# Mutating a nanobody against a bacterial CENP-V/GFA domain-containing protein

The surface that the nanobody covered on its target, a bacterial CENP-V/GFA domain-containing protein, consisted of aromatic side chains on strands, bordered by loops with charged and polar residues. All structures and binding changes were computed, and none was confirmed by measurement.

Target sequence: MHEGACHCGAVRLTLPSTPTVATACNCSLCRRIGGPWVYFPFGSVQITGHPEETAAYVWGDRTLRTVRCRHCGCVTHWEPLEITPGVKHGVHLANFDPALVAAVRVRRFDGADTWRFLDE

Starting nanobody sequence: EVKLVESGGGLVQPGGSLRLSCAASGFTVSIKRMGWYRQTPGKQRDLVADINYKGKTNYGDSVKGRFTISRDNTKNTVYLQMNSLKPEDTAVYYCARIDRYGPGPYLYWGQGTQVTVSS

A model of the two together, with the target as the first chain:
């Protein structure tokens, strides 16, 4: 069981399983907020302090919102604006133990243009 | 409810032109990535063209220079102008709304429209 948090601790996340692969997206938003991202079925990550302690940002094609702690500013996750069966959400892995972050295989994703993985 | 209705398909001679239309309802086309895919029997649907919320376009290699994707936001409609048509372009053409949640796309499909290019 892997637990992460924003810097001040107001927003905490518990992963449902150990991630082995993460995505580094190059879109204009992601190059500013970093990553990498891991994905889980929406609702499978336990999150405390959201929505009470968070703020959201919607950009681009307006399919998702990024969520950050309103106190310390750390982006913790993103979530879909429309909830459909099987939809996933993304967790910002930098909020977790550096050992976990170092252990995952990172795939580079062209979110800025083609929406294809660059390493494949 | 997301709905996409294609029209404009038909029979055309090689070298001819067709314009496909995709009328959308249940969402605003201008803020989404929209695309056209095509499928021949026994094959997967292949990307033909897409257009993102900023109006940037991408094309499949076999249609680049011959096909143009565009949209009319006042009509909530996406178009595919197909010029210099070849028999290889014969397929069912599908309009799609393309959402992205994580590593794979989520696609909303129309019913499809047949394009047949024959001599």
């Amino acid at each position: 069981m892997h637990e992460g948090a924003c810097h001040c601790g107001a927003v905490r996340l518990t992963l449902p399983s150990t991630p082995t692969v993460a995505t580094a997206c190059n879109c204009s938003l992601c190059r500013r907020i970093g990553g990498p991202w891991v994905y889980f079925p929406f609702g499978s990550v336990q999150i405390t302090g959201h929505p009470e302690e968070t703020a959201a940002y919607v950009w681009g094609d307006r399919t998702l919102r990024t969520v950050r702690c309103r106190h310390c500013g750390c982006v913790t996750h993103w979530e879909p604006l429309e909830i459909t069966p099987g939809v996933k959400h993304g967790v910002h892995l930098a909020n977790f133990d550096p050992a976990l972050v170092a252990a995952v295989r990172v795939r580079r994703f062209d979110g800025a243009d083609t929406w294809r993985f660059l390493d494949e | 409810e997301v709905k996409l209705v294609e029209s404009g398909g038909g029979l055309v001679q090689p070298g001819g032109s067709l314009r496909l239309s995709c009328a959308a309802s249940g969402f605003t086309v201008s803020i989404k990535r929209m695309g056209w895919y095509r499928q021949t029997p026994g094959k997967q649907r292949d990307l033909v063209a897409d257009i993102n919320y900023k109006g940037k376009t991408n094309y499949g290699d076999s249609v680049k220079g011959r096909f143009t994707i565009s949209r009319d936001n006042t009509k909530n409609t996406v178009y595919l102008q197909m010029n210099s048509l070849k028999p290889e372009d014969t397929a069912v053409y599908y309009c799609a709304r393309i959402d992205r949640y994580g590593p794979g796309p989520y696609l909303y499909w129309g019913q499809g429209t047949q394009v047949t290019v024959s001599s």

Numbering is sequential along each chain and follows no antibody scheme. All mutations were in the binder, and each step was built on and compared with the best design so far, the current lead.

## Step 1: Y53H

The Y53H variant's affinity was estimated to be lower than that of the starting design. Y53, in CDR2, had rested against target loop residues G60 and D61. The smaller histidine ring may have covered them less well, but the variant could not be placed reliably.

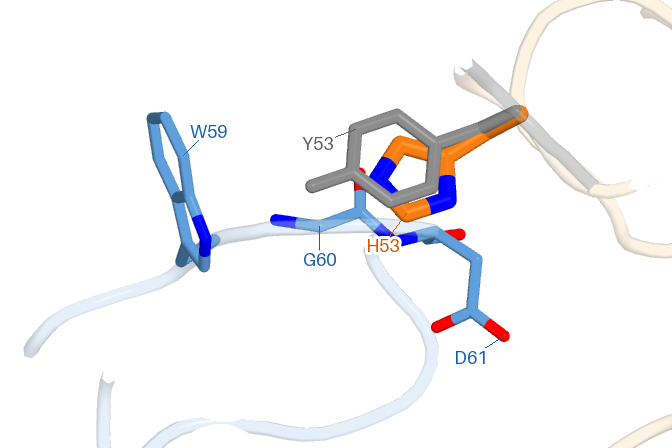
Y53H is overlaid on the earlier pose beside target W59, G60 and D61, with the old side chain gray, the new one orange and the target blue. Only one of the repeated predictions is pictured each time, with dashes for its possible hydrogen bonds; the discussion ignores those that don't recur across predictions.

## Step 2: K56D+D99T+Y101T+P103N

This combination was a predicted loss for binding. In CDR2, K56 had formed a salt bridge with target D113. In CDR3, D99 had touched target T63, Y101 had lain against target T63, W78, P80 and V87, and P103 had met target Y39 and F117. Charge reversal and lost aromatic surface were plausible costs, but no dependable pose emerged.

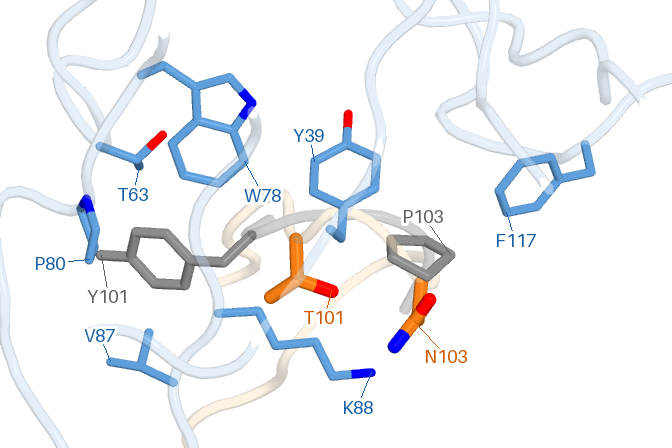
Y101T and P103N are shown with target Y39, T63, W78, P80 and F117.

## Step 3: I31T

Once I31T was introduced, the nanobody was predicted to bind more weakly, and the starting design remained the current lead. I31, in CDR1, had leaned on target R62. Threonine offers less nonpolar surface for such a contact, although the variant's placement was uncertain.

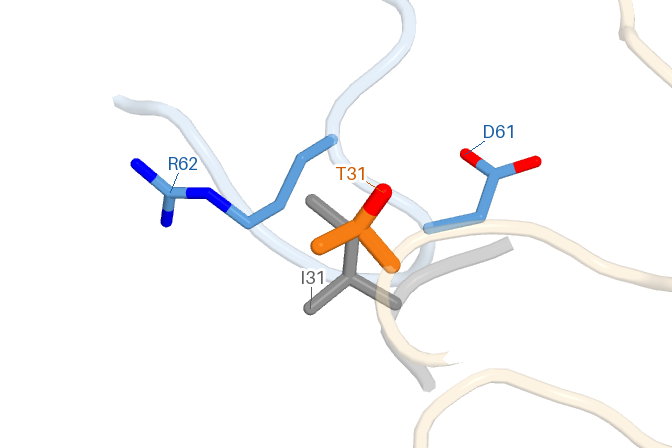
I31T is shown with target D61 and R62.

## Step 4: G102L

G102L was computed to be a large improvement and became the current lead. The CDR3 glycine had only grazed target Y39 and W78, whereas leucine packed against target Y39 and F109, probably filling unused hydrophobic space. The binder also shifted: R33 left target D113 and W115 for a salt bridge with target D61, and K32 hydrogen-bonded to the backbone of target R62.

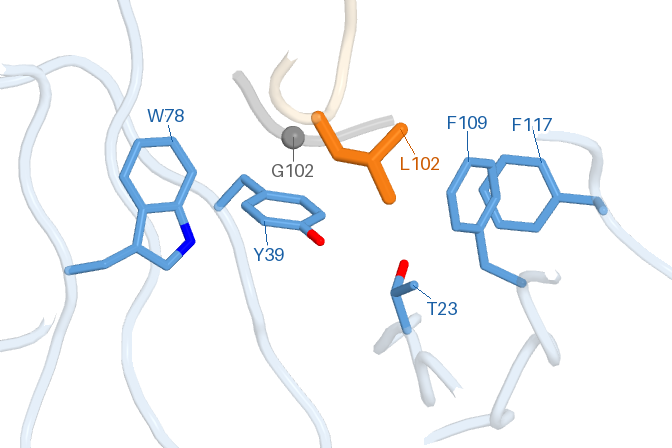
G102L is shown with target Y39, W78 and F109.

## Step 5: P103G+Y106Q

Against the current lead, this variant's predicted affinity was much lower. In CDR3, P103 had contacted target Y39 and K88, while G103 made backbone hydrogen bonds to target T23 and Y39. Q106 lost the tyrosine's contact with target T84. The pose moved and CDR1 lost contacts with target D61 and R62, which may have outweighed the new bonds.

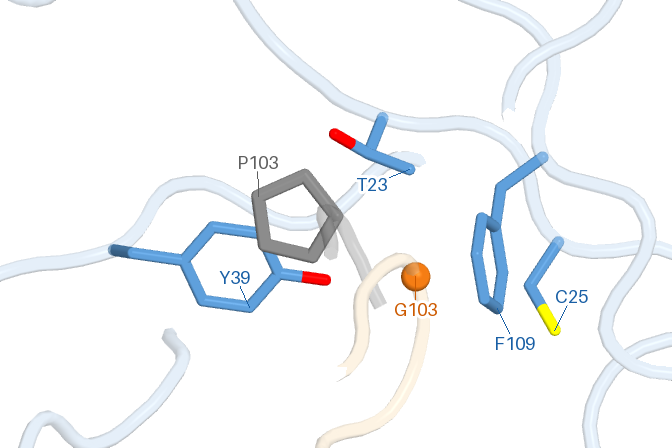
P103G is shown with target T23, C25, Y39 and F109, the old binder overlaid on the new pose.

## Step 6: N52K+L102Y+P103V+Y106H

In silico, this variant's affinity declined sharply. N52, in CDR2, had only brushed target D61, but L102, P103 and Y106 had together covered target Y39, F109, K88 and T84. No trustworthy pose was obtained, and no single mutation could be blamed.

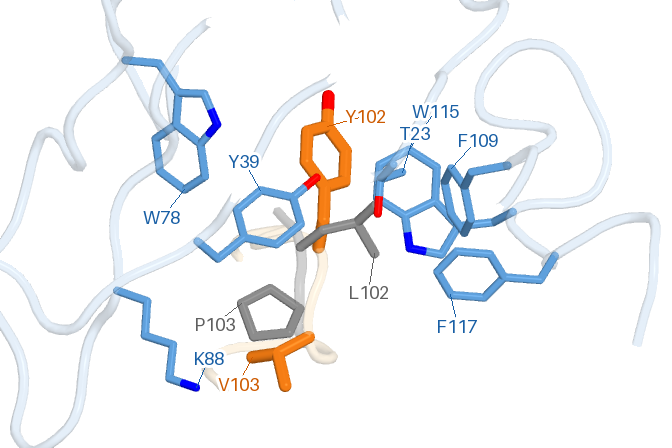
L102Y and P103V are overlaid on the earlier pose near target Y39, W78, K88 and F109.

## Step 7: Y53N+Y108F

This variant's affinity was estimated to be far below that of the current lead. Y53N removed the ring lying on target G60 and D61, and Y108F removed the CDR3 hydroxyl that had hydrogen-bonded to target E82. Either loss could have mattered, and the modelled complex was too uncertain to say more.

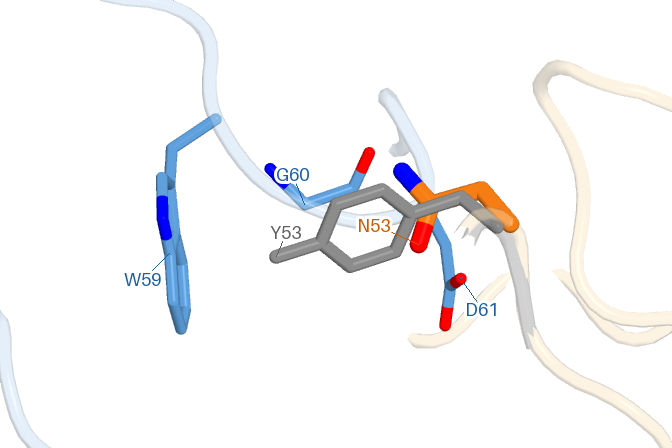
Y53N is overlaid on the earlier pose beside target W59, G60 and D61.

## Step 8: N52D+P103G+G104I+Y106Q

This set was a predicted gain for binding and was carried forward. G104, in CDR3, had made no stable contact, but isoleucine settled against target Y39 and W78. The G103 backbone bonded to target Y39, Q106 met target V87, and D52 had no steady partner. In the shifted pose, L102 reached target C30, while I31 left target R62 and R33 left target D61.

Because P103G+Y106Q had fared badly in step 5, the difference lay with N52D, G104I or both. The contacts pointed to isoleucine, whose nonpolar surface suits aromatic rings, but its effect was not isolated.

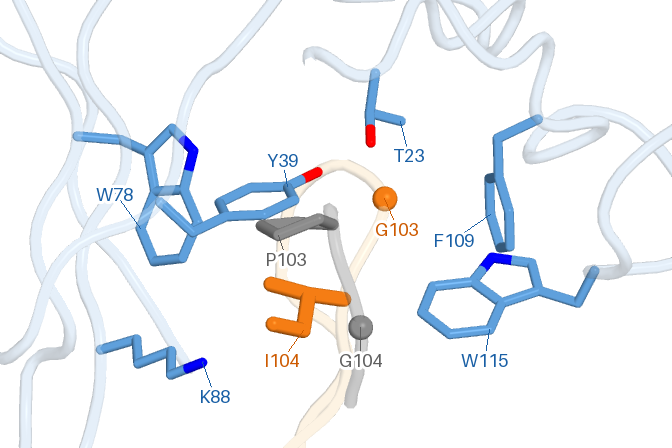
P103G and G104I are shown with target Y39, W78 and K88, the old binder overlaid on the new pose.

## Step 9: R33Y+Y53N

With R33Y+Y53N, the nanobody was predicted to become a much weaker binder. R33 had lacked a stable contact in the current lead, and Y33 scarcely reached target D61. N53 only skimmed target G60 and D61, where the tyrosine had packed, making the lost ring the likelier cause.

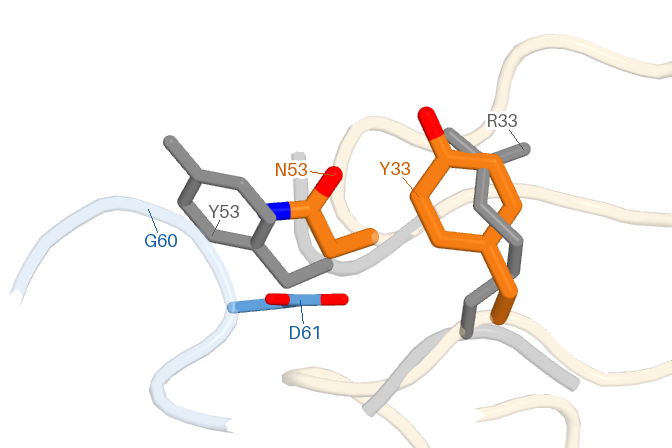
R33Y and Y53N are shown with target G60 and D61.

## Step 10: D99E+Y101V

D99E+Y101V was computed to be a large impairment. E99, like D99, touched target T63 and sat near the like-charged target E82. V101 met target L64 and W78 but lacked the tyrosine's reach to target T63, P80 and V87. New CDR1 salt bridges apparently did not compensate, though either mutation could have been responsible.

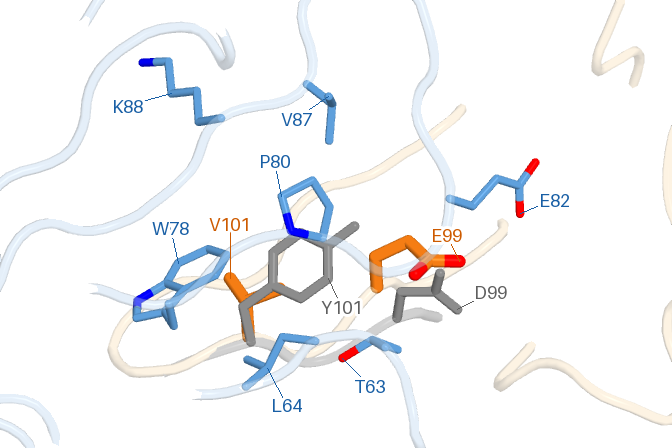
D99E and Y101V are shown with target T63, L64, W78, P80, E82 and V87.

## Step 11: D99T

The predicted affinity of D99T was much lower than the current lead's. Threonine kept the contact with target T63 and removed a negative charge near target E82, which would ordinarily seem helpful. The contacts did not explain this result.

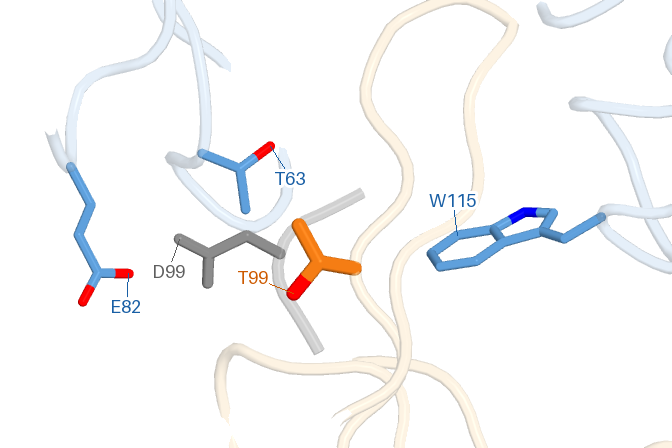
D99T is shown with target T63, E82 and W115.

## Step 12: Y108N

In silico, the Y108N variant's affinity declined relative to the current lead. Y108 had rested on target loop residue T84. Asparagine held no lasting contact, probably because it was too short.

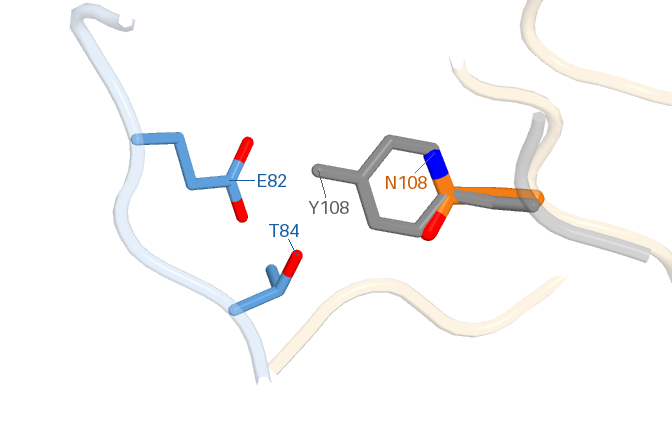
Y108N is shown with target E82 and T84.

## Step 13: L102T

The L102T variant's affinity was estimated to be far lower. L102 had nestled among target C30, W37, L64 and W78. Of these, threonine packed against W37 alone, though it added hydrogen bonds to target Y39 and W78, and the binder's G103 lost its bond to target Y39. Polar bonds appeared to be a poor substitute for filling this hydrophobic pocket.

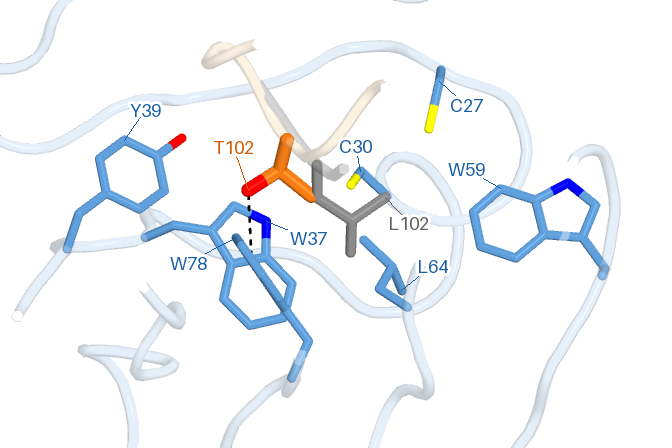
L102T is shown with target C30, W37, Y39, L64 and W78.

## Step 14: I31T+P105G

I31T+P105G was a predicted gain for binding and became the current lead. I31 had only grazed target D61, and P105, in CDR3, had touched target W115. Neither replacement made a stable contact, but the binder's K32 and R33 gained salt bridges to target E82 and D61, respectively.

Glycine may have let CDR3 relax. I31T, unfavorable alone in step 3, may have cost less now that the contact with target R62 was already gone. The two effects were not separated.

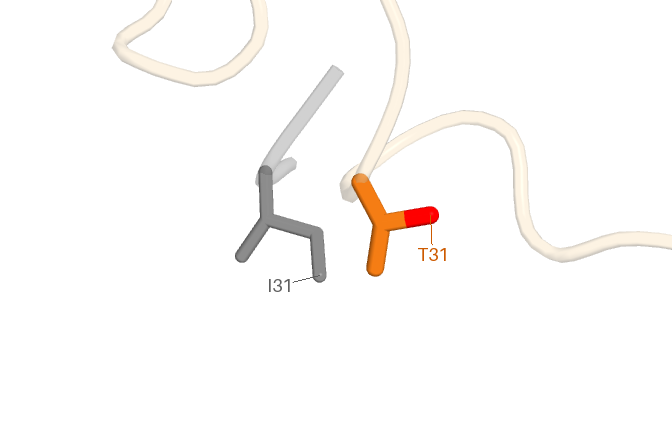
I31T is shown with no target residue near enough to be drawn.

## Step 15: L102P

Once L102P was introduced, the nanobody was expected to bind far more weakly. Proline kept the backbone bond to target Y39 and touched target C25, W37 and W78, but gave up target L29, C30 and L64. The binder's K32 also lost its salt bridge. The compact, rigid ring probably filled the pocket less well than leucine.

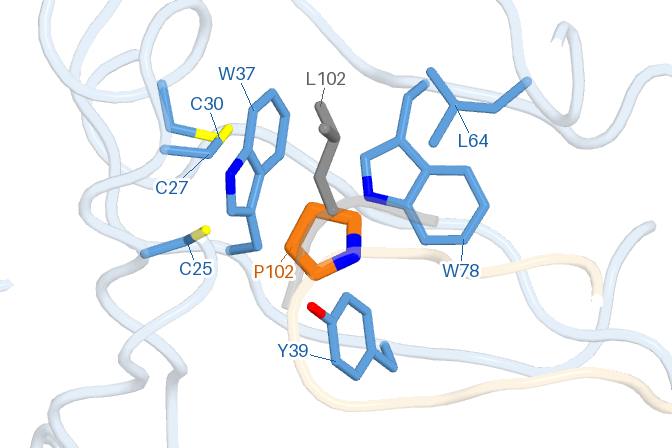
L102P is shown with target C25, C30, W37, Y39, L64 and W78.

## Step 16: K32H+R33W+Y53W+Y101L

This combination was computed to be a large impairment and was not kept. H32 and W33 lost the salt bridges to target E82 and D61, while W53 lay on target G60 and D61. L101 contacted target T63, L64 and W78 but no longer P80 or V87. Lost charge pairing and shorter reach may both have contributed.

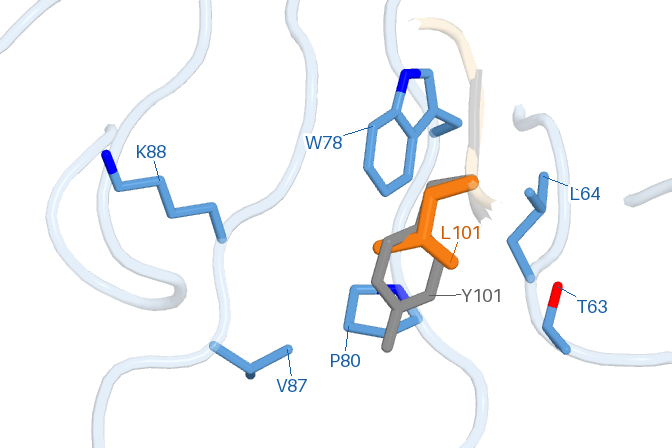
Y101L is shown with target T63, L64, W78, P80 and V87.

## The final design

The best design came from step 14 and carried I31T+N52D+G102L+P103G+G104I+P105G+Y106Q. It was predicted to bind far better than the starting nanobody, and its interface was modelled with confidence.

Final sequence: EVKLVESGGGLVQPGGSLRLSCAASGFTVSTKRMGWYRQTPGKQRDLVADIDYKGKTNYGDSVKGRFTISRDNTKNTVYLQMNSLKPEDTAVYYCARIDRYLGIGQLYWGQGTQVTVSS

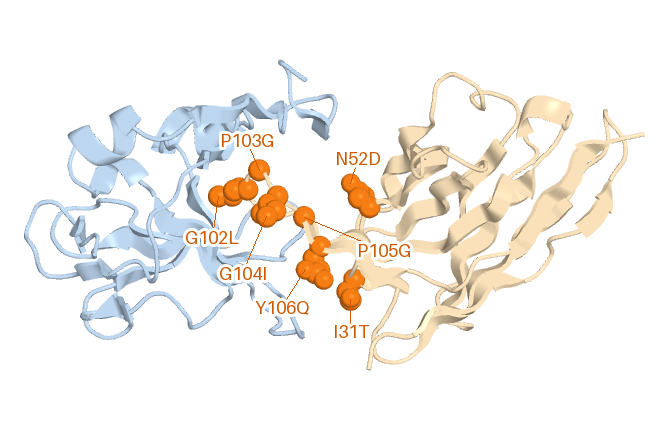
The final complex is shown with the target pale blue, the binder pale orange and the side chains that differ from the start as orange spheres.

## What this target wants from a binder

The predictions favored a CDR3 that filled the hydrophobic surface around target W37, Y39, L64 and W78. Leucine at binder position 102 had the clearest support, far outperforming glycine, threonine and proline. Combined mutations also suggested a large aromatic at 101 and a branched nonpolar residue at 104, beside glycines at 103 and 105.

Around this core, the favored binder kept tyrosine at 53 against target D61 and R62, and at 108 against target T84. Its positive side chains paired with the target's acids, K32 and R97 with E82 and R33 with D61. Aspartate was preferred at binder position 99 despite the nearby like charge.

The predictions argued against shrinking the interface tyrosines, trading pocket filling for hydrogen bonds, and assuming that a mutation would behave the same way once its neighbors had changed.